A phenylalanine on one of the target's helices sat among hydrophobic and basic side chains, and both helices of the starting binder reached toward it. The target was a HEPN domain-containing protein from Bacillota, and the binder a 71-residue minibinder. All structures and outcomes here came from computation, not measurement.

Target sequence: MHIWMVLSLKILWRKESLFMSTIYSRSLVMFEQSKNALGKIADDDAYLDVACFEAQQAIEFLMKAILMEYGIPYNRTHDIRYLLNLLIETGFEFDKQDSLDLLADTITNWEQGSRYGKGIRVSVQTVQRVHNIYLSLNEAFLKIQEKNNL

Starting binder, the first reference: NSSSFDLSSAEINEEFAEEFEEIFGEELEELEEMAEELAKSGEISEEQLAELEELFEDVKEEFEFFMDDLQ

A model of the two together, with the target as the first chain:
């Protein structure tokens, strides 16, 4: 009884650790790439579209990492509004929550517009606001992990 | 904020798949052998062994869904 329970818990814990570290790493890469692309706009306006797409990806993957930390299942999606609604239901709070609520549908469209080659009409300032939302989410995520990791 | 990551998205996905196969390909075999020995000794039942094997399959299925989500 105890031994097979221990084996089952070890398998589940290792799976969750591996999946969590992977999706969080993906969010960090996308955030760095979005910041880098934003810095290249003077060279080519197309980098604004890239920065938007990568910012959407960074937010999406970070929100999924947070949901995984709470043990909340989520559907395969790029819909930031959907993910935000799930986060709110957990009681998760962060400083830029009102900003994310305002921009959730806009950020969602950045994935669709970039993927299908449609123009994205957004200011540099809007992308910078999304980068600040990412930092706020990441700060809150790291605090939760520190508290849970013991 | 972390500058230690030089990996691309594709490289992260490849490393994840490799690590999953190492952990769950090799370690699942070791755990399955251990579970069979425990069933022979009577420490776990045949029903408990079947539950553990189902967990291994569920983990493999979750891996496939997760890989698709990272695409």
């Amino acid at each position: 009884m105890h031994i097979w329970m221990v084996l089952s818990l070890k398998i589940l814990w290792r799976k969750e650790s591996l999946f969590m570290s992977t999706i969080y790493s993906r969010s960090l890469v996308m955030f760095e790439q979005s910041k880098n692309a934003l810095g290249k706009i003077a060279d080519d306006d197309a980098y604004l579209d890239v920065a938007c797409f990568e910012a959407q990806q960074a937010i999406e993957f970070l929100m999924k990492a947070i949901l995984m930390e709470y043990g909340i299942p989520y559907n395969r999606t790029h819909d930031i509004r959907y993910l935000l609604n799930l986060l709110i239901e957990t009681g998760f709070e962060f400083d830029k929550q009102d900003s994310l609520d305002l921009l959730a549908d806009t950020i969602t469209n950045w994935e669709q517009g970039s993927r299908y080659g449609k123009g994205i009409r957004v200011s540099v300032q809007t992308v910078q606001r999304v980068h600040n939302i990412y930092l706020s989410l990441n700060e809150a995520f790291l605090k939760i992990q520190e508290k849970n990791n013991l | 904020n972390s500058s230690s990551f030089d990996l691309s998205s594709a490289e992260i996905n490849e490393e994840f798949a490799e690590e999953f196969e190492e952990i769950f390909g090799e370690e699942l075999e070791e755990l399955e052998e251990m579970a069979e020995e425990l069933a022979k000794s009577g420490e776990i039942s045949e029903e408990q062994l079947a539950e553990l094997e189902e967990l291994f399959e569920d983990v493999k299925e979750e891996f496939e869904f997760f890989m698709d989500d990272l695409q």

## Variant 1

The V59A/F66Y variant was expected to bind far more weakly than the reference. Binder V59 had rested against target K15, and F66 against target F19, T22 and I23, but the variant could not be placed reliably. A hydroxyl may have suited that largely nonpolar patch poorly, though trimming the valine could also have mattered.

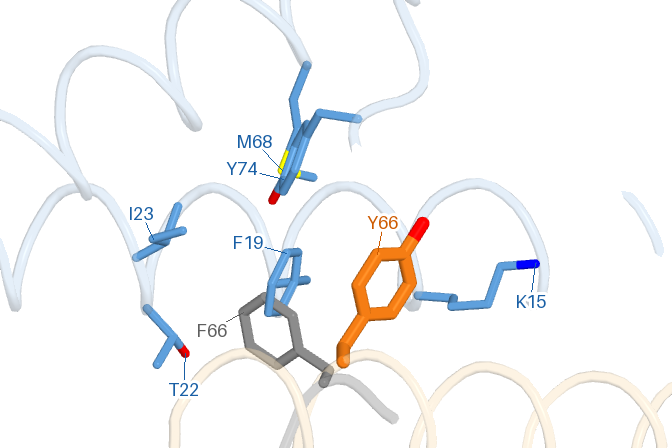
F66Y near target F19, T22 and I23, with the old side chain gray, the new one orange and target residues blue. Here and below, any dashes link polar atoms that lie close in one sampled model; the text counts only contacts that most of the models share.

## Variant 2

Set against the reference, F5Q/L55Y was a weaker binder in the prediction. Binder position 5 still touched target L28, but where L55 had spanned target S8, I11 and L12, tyrosine kept only L12. Binder contacts around target I3 and L7 also thinned, suggesting that the larger ring fitted awkwardly.

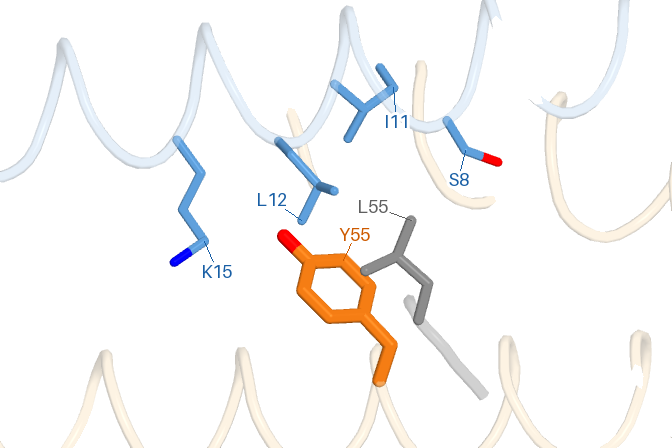
L55Y beside target S8, I11 and L12.

## Variant 3

L52K with F63L appeared to leave predicted affinity far lower. Binder L52 had covered target L7 and S8, while F63 only grazed target F19. No dependable complex emerged; putting a charge into helix packing was one plausible cause.

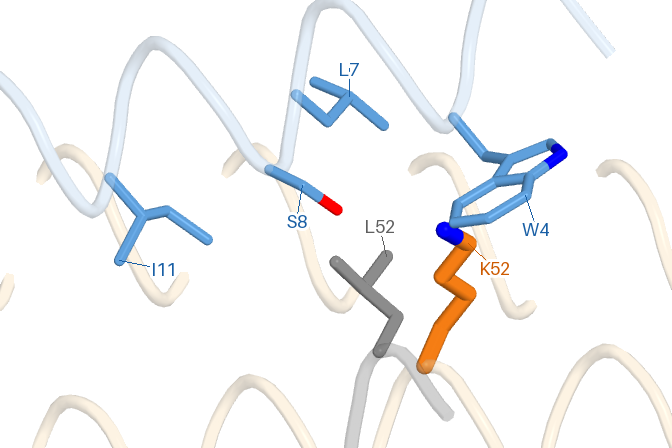
L52K, overlaid on the earlier pose, near target W4, L7, S8 and I11.

## Variant 4

For E14Q with E62D, the prediction was a gain of affinity, and this became the reference. Binder position 14 made no lasting contact either way. The shorter D62 kept the salt bridge to target K15 and now lay against target F19, which may have helped. Elsewhere, binder F24 gained target I11 while binder L52 and L55 lost packing, so the explanation was incomplete.

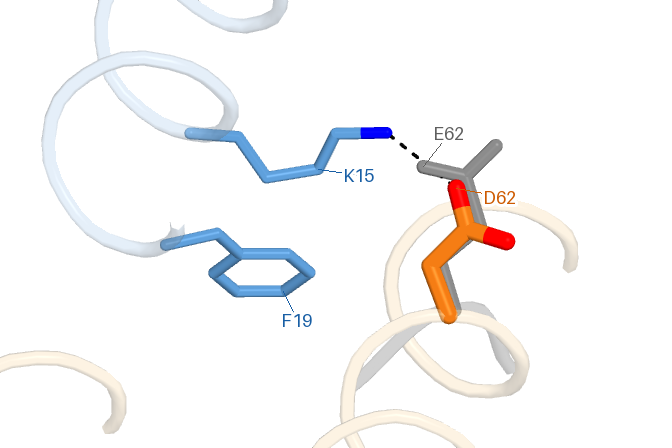
E62D with target K15 and F19.

## Variant 5

The S9E/L31Y variant was predicted to show much weaker binding than the reference. Binder S9 had hydrogen-bonded to target R26; the glutamate instead lay against target M30 and F53, close to E54. Binder Y31 retained the leucine's contacts with target L7 and I11, so the lost bond and charge repulsion seemed the likelier causes.

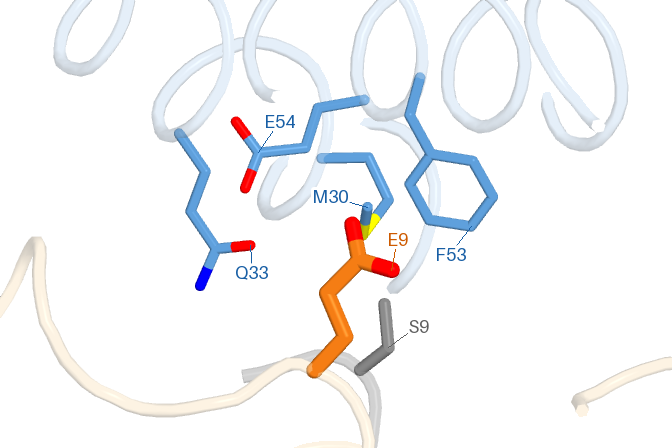
S9E near target M30, F53 and E54, with the old binder overlaid on the new pose.

## Variant 6

Compared with the reference, F63L/F66L was modelled as a far weaker binder. Binder F66 had nestled among target F19, T22, I23 and M68, with binder F63 brushing F19. The variant had no trustworthy placement, perhaps because leucines could not fill the space the rings left.

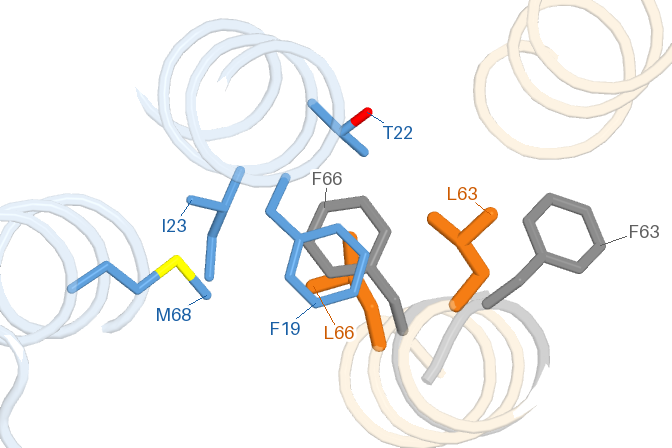
F66L and F63L facing target F19, T22, I23 and M68.

## Variant 7

M34L with Q48W seemed to leave computed affinity about where it was, and neither was kept. Binder W48 lay on target W4 as the glutamine had, while position 34 let go of target L7. New packing of binder I23 on target R14 and binder L55 on target I11 may have compensated.

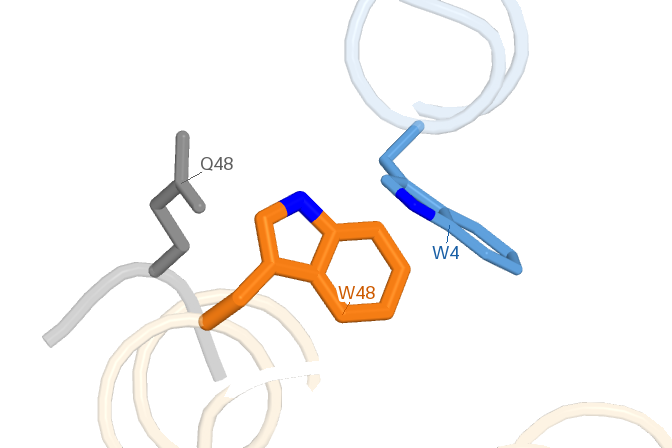
Q48W beside target W4.

## Variant 8

For L31I with E57K, the predicted outcome was essentially unchanged affinity, so the reference stood. Binder I31 met target L7 and I11 just as leucine had, consistent with a conservative swap. Binder position 57 had no regular target partner with either charge.

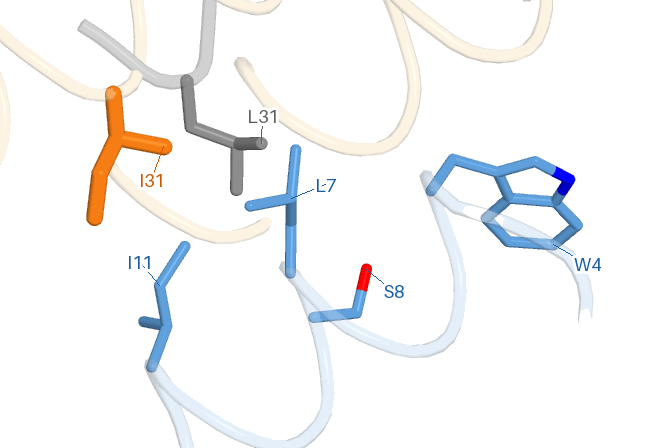
L31I near target L7 and I11.

## Variant 9

The E27R/D69T variant was expected to bind much less tightly than the reference. Binder E27 had formed a salt bridge with target R14, and binder D69 another with target K64. Removing both acids, and putting arginine opposite arginine, plausibly explained why no convincing complex was found.

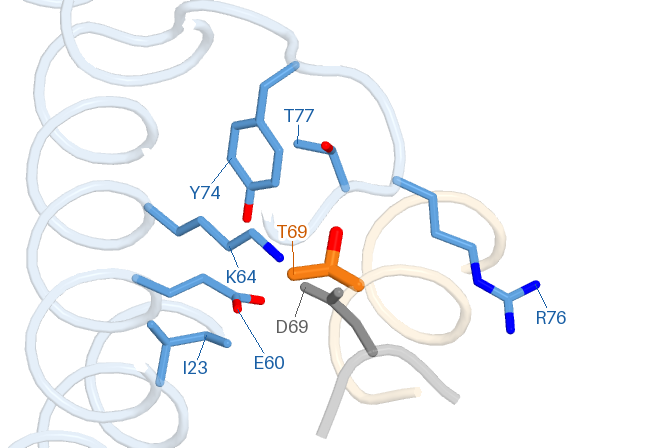
D69T among target E60, K64, Y74 and R76.

## Variant 10

Set against the reference, E27M/M34D was a stronger predicted binder, and both mutations were carried forward. Binder position 27 exchanged its salt bridge to target R14 for packing against R14 and L18. Binder position 34 did the reverse, leaving target L7 to pair with K10.

The binder also shifted: its F16, F20 and I23 gained target R26, T22 and L18, respectively, while its S9 lost R26. The benefit may have come from this whole rearrangement.

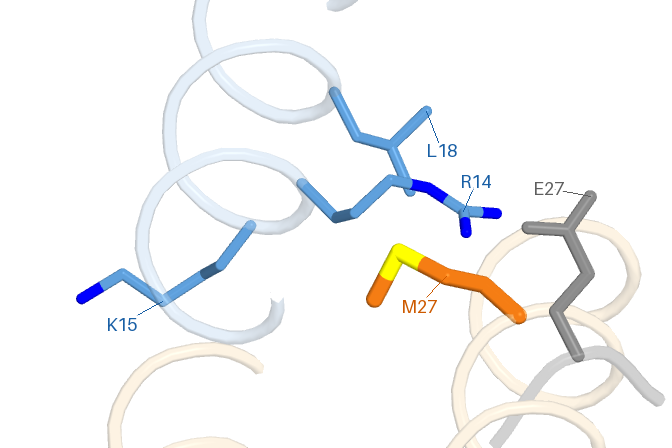
E27M near target R14 and L18, with the old binder overlaid on the new pose.

## Variant 11

F20L with E54K appeared to leave modelled affinity higher, making this the reference. Binder L20 held target L18 and T22 but gave up F19, while position 54 had no persistent contact before or after. A smaller side chain may have seated more comfortably, but the contacts did not establish why the pair helped.

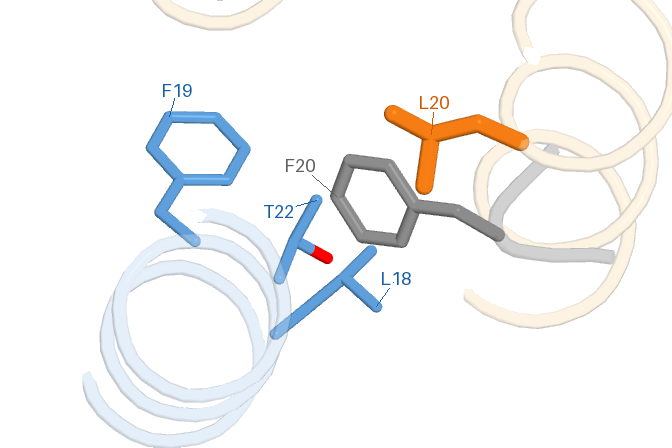
F20L beside target L18, F19 and T22.

## Variant 12

For Q48L with D69Q, the prediction was a large loss of affinity. Binder Q48 had leaned on target W4, while D69 paired with target K64 and hydrogen-bonded to Y74, despite target E60 nearby. The variant lacked a reliable pose, as had the one containing D69T, hinting that the carboxylate mattered.

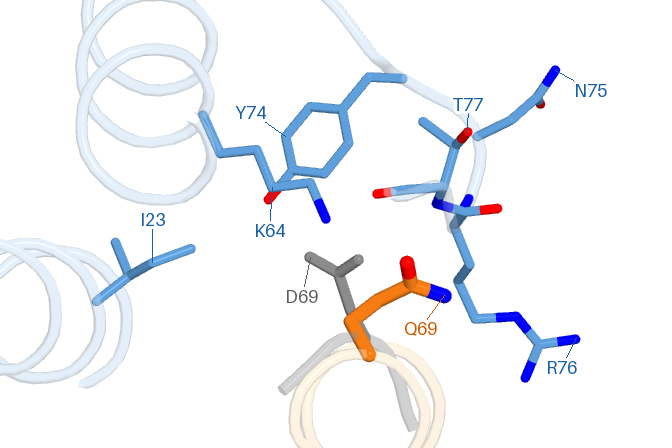
D69Q, overlaid on the earlier pose, near target K64, Y74 and R76.

## Variant 13

The S4F/F63N variant was predicted to bind far more weakly than the reference. Binder S4, in a loop, had no settled partner, whereas binder F63 now rested on target F19. Losing that aromatic contact seemed the likelier problem, though the new complex was too uncertain to tell.

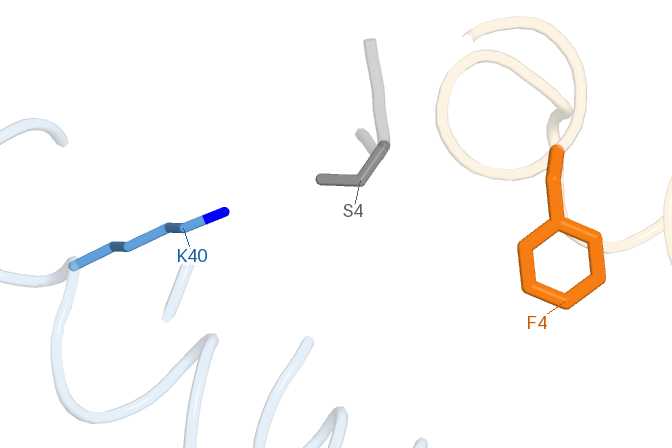
S4F, overlaid on the earlier pose, with target K40.

## Variant 14

Next to the reference, M27T/E51I was computed to be a much weaker binder. Binder M27 had lain along target R14, and E51 had only skimmed target W4. No credible placement remained. Threonine may have lacked the reach that both methionine and glutamate had offered at position 27.

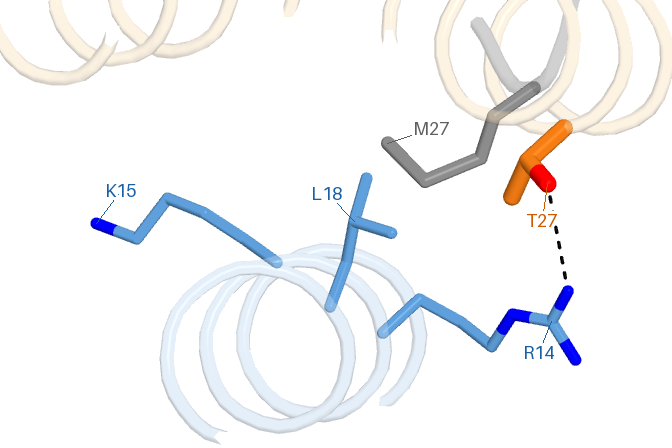
M27T near target R14, K15 and L18.

## Variant 15

S3D with D34E seemed to leave predicted affinity roughly unchanged, and neither was retained. Binder E34 preserved the salt bridge to target K10 and also touched L7, while position 3 remained without a stable contact. Either acid apparently served opposite that lysine.

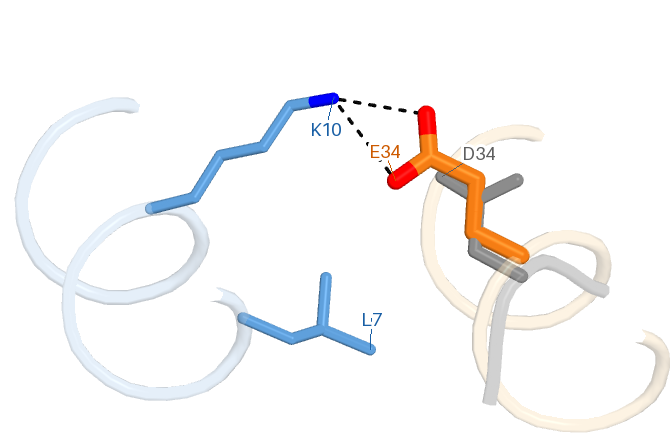
D34E with target L7 and K10.

## Variant 16

For S4G with L52M, the computed outcome was a loss of affinity. Binder position 52 moved from target S8 to W4 and L7, and G4, like the serine, had no regular partner. The new packing looked reasonable and did not explain the decline.

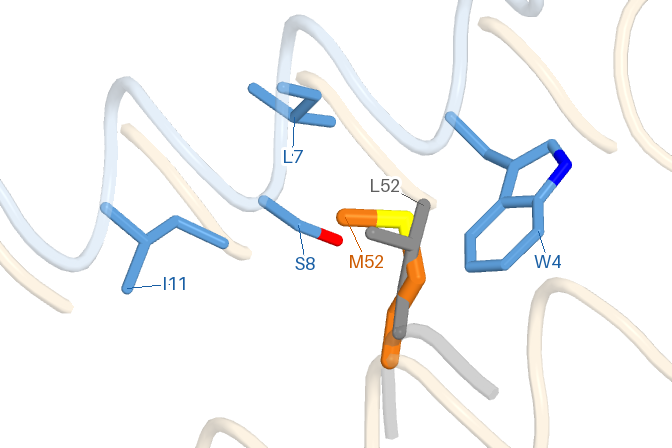
L52M among target W4, L7 and S8.

## Variant 17

The L31Q/F66L variant was expected to show far weaker binding than the reference. Binder L31 had fitted against target K10, I11 and R14, and binder F66 against target F19, T22, I23 and M68. The variant could not be positioned with confidence; added polarity at one site or lost bulk at the other could have been responsible.

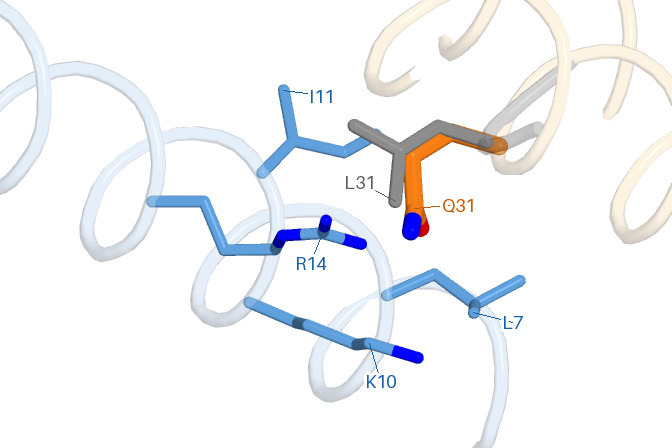
L31Q near target K10, I11 and R14.

## The final design

The best design was variant 11, carrying E14Q, F20L, E27M, M34D, E54K and E62D. It was predicted to bind far better than the start, with a confidently modelled interface.

Final sequence: NSSSFDLSSAEINQEFAEELEEIFGEMLEELEEDAEELAKSGEISEEQLAELEKLFEDVKEDFEFFMDDLQ

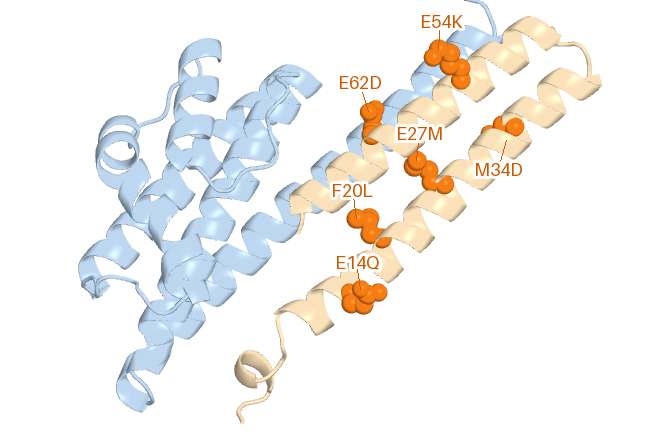
The final complex, with the target pale blue, the binder pale orange and side chains that differ from the start as orange spheres.

Because mutations came in pairs, preferences at single positions remained inferences. The predictions favored phenylalanines at binder 63 and 66 against the patch around target F19. Along the target's helix, they favored aliphatic binder side chains: L20 against L18 and T22, M27 against R14, leucine or isoleucine at 31 against I11, and L52 and L55 around S8. They also favored binder acids facing the target's lysines, with aspartate or glutamate at 34 for K10, D62 for K15 and D69 for K64.

The predictions disfavored variants that replaced binder F63, F66 or D69, introduced lysine or methionine at 52, or placed threonine at 27, glutamine at 31, tyrosine at 55 or glutamate at 9. Overall, they favored a closely fitted nonpolar face across both binder helices, bordered by carboxylates within reach of the target's basic side chains.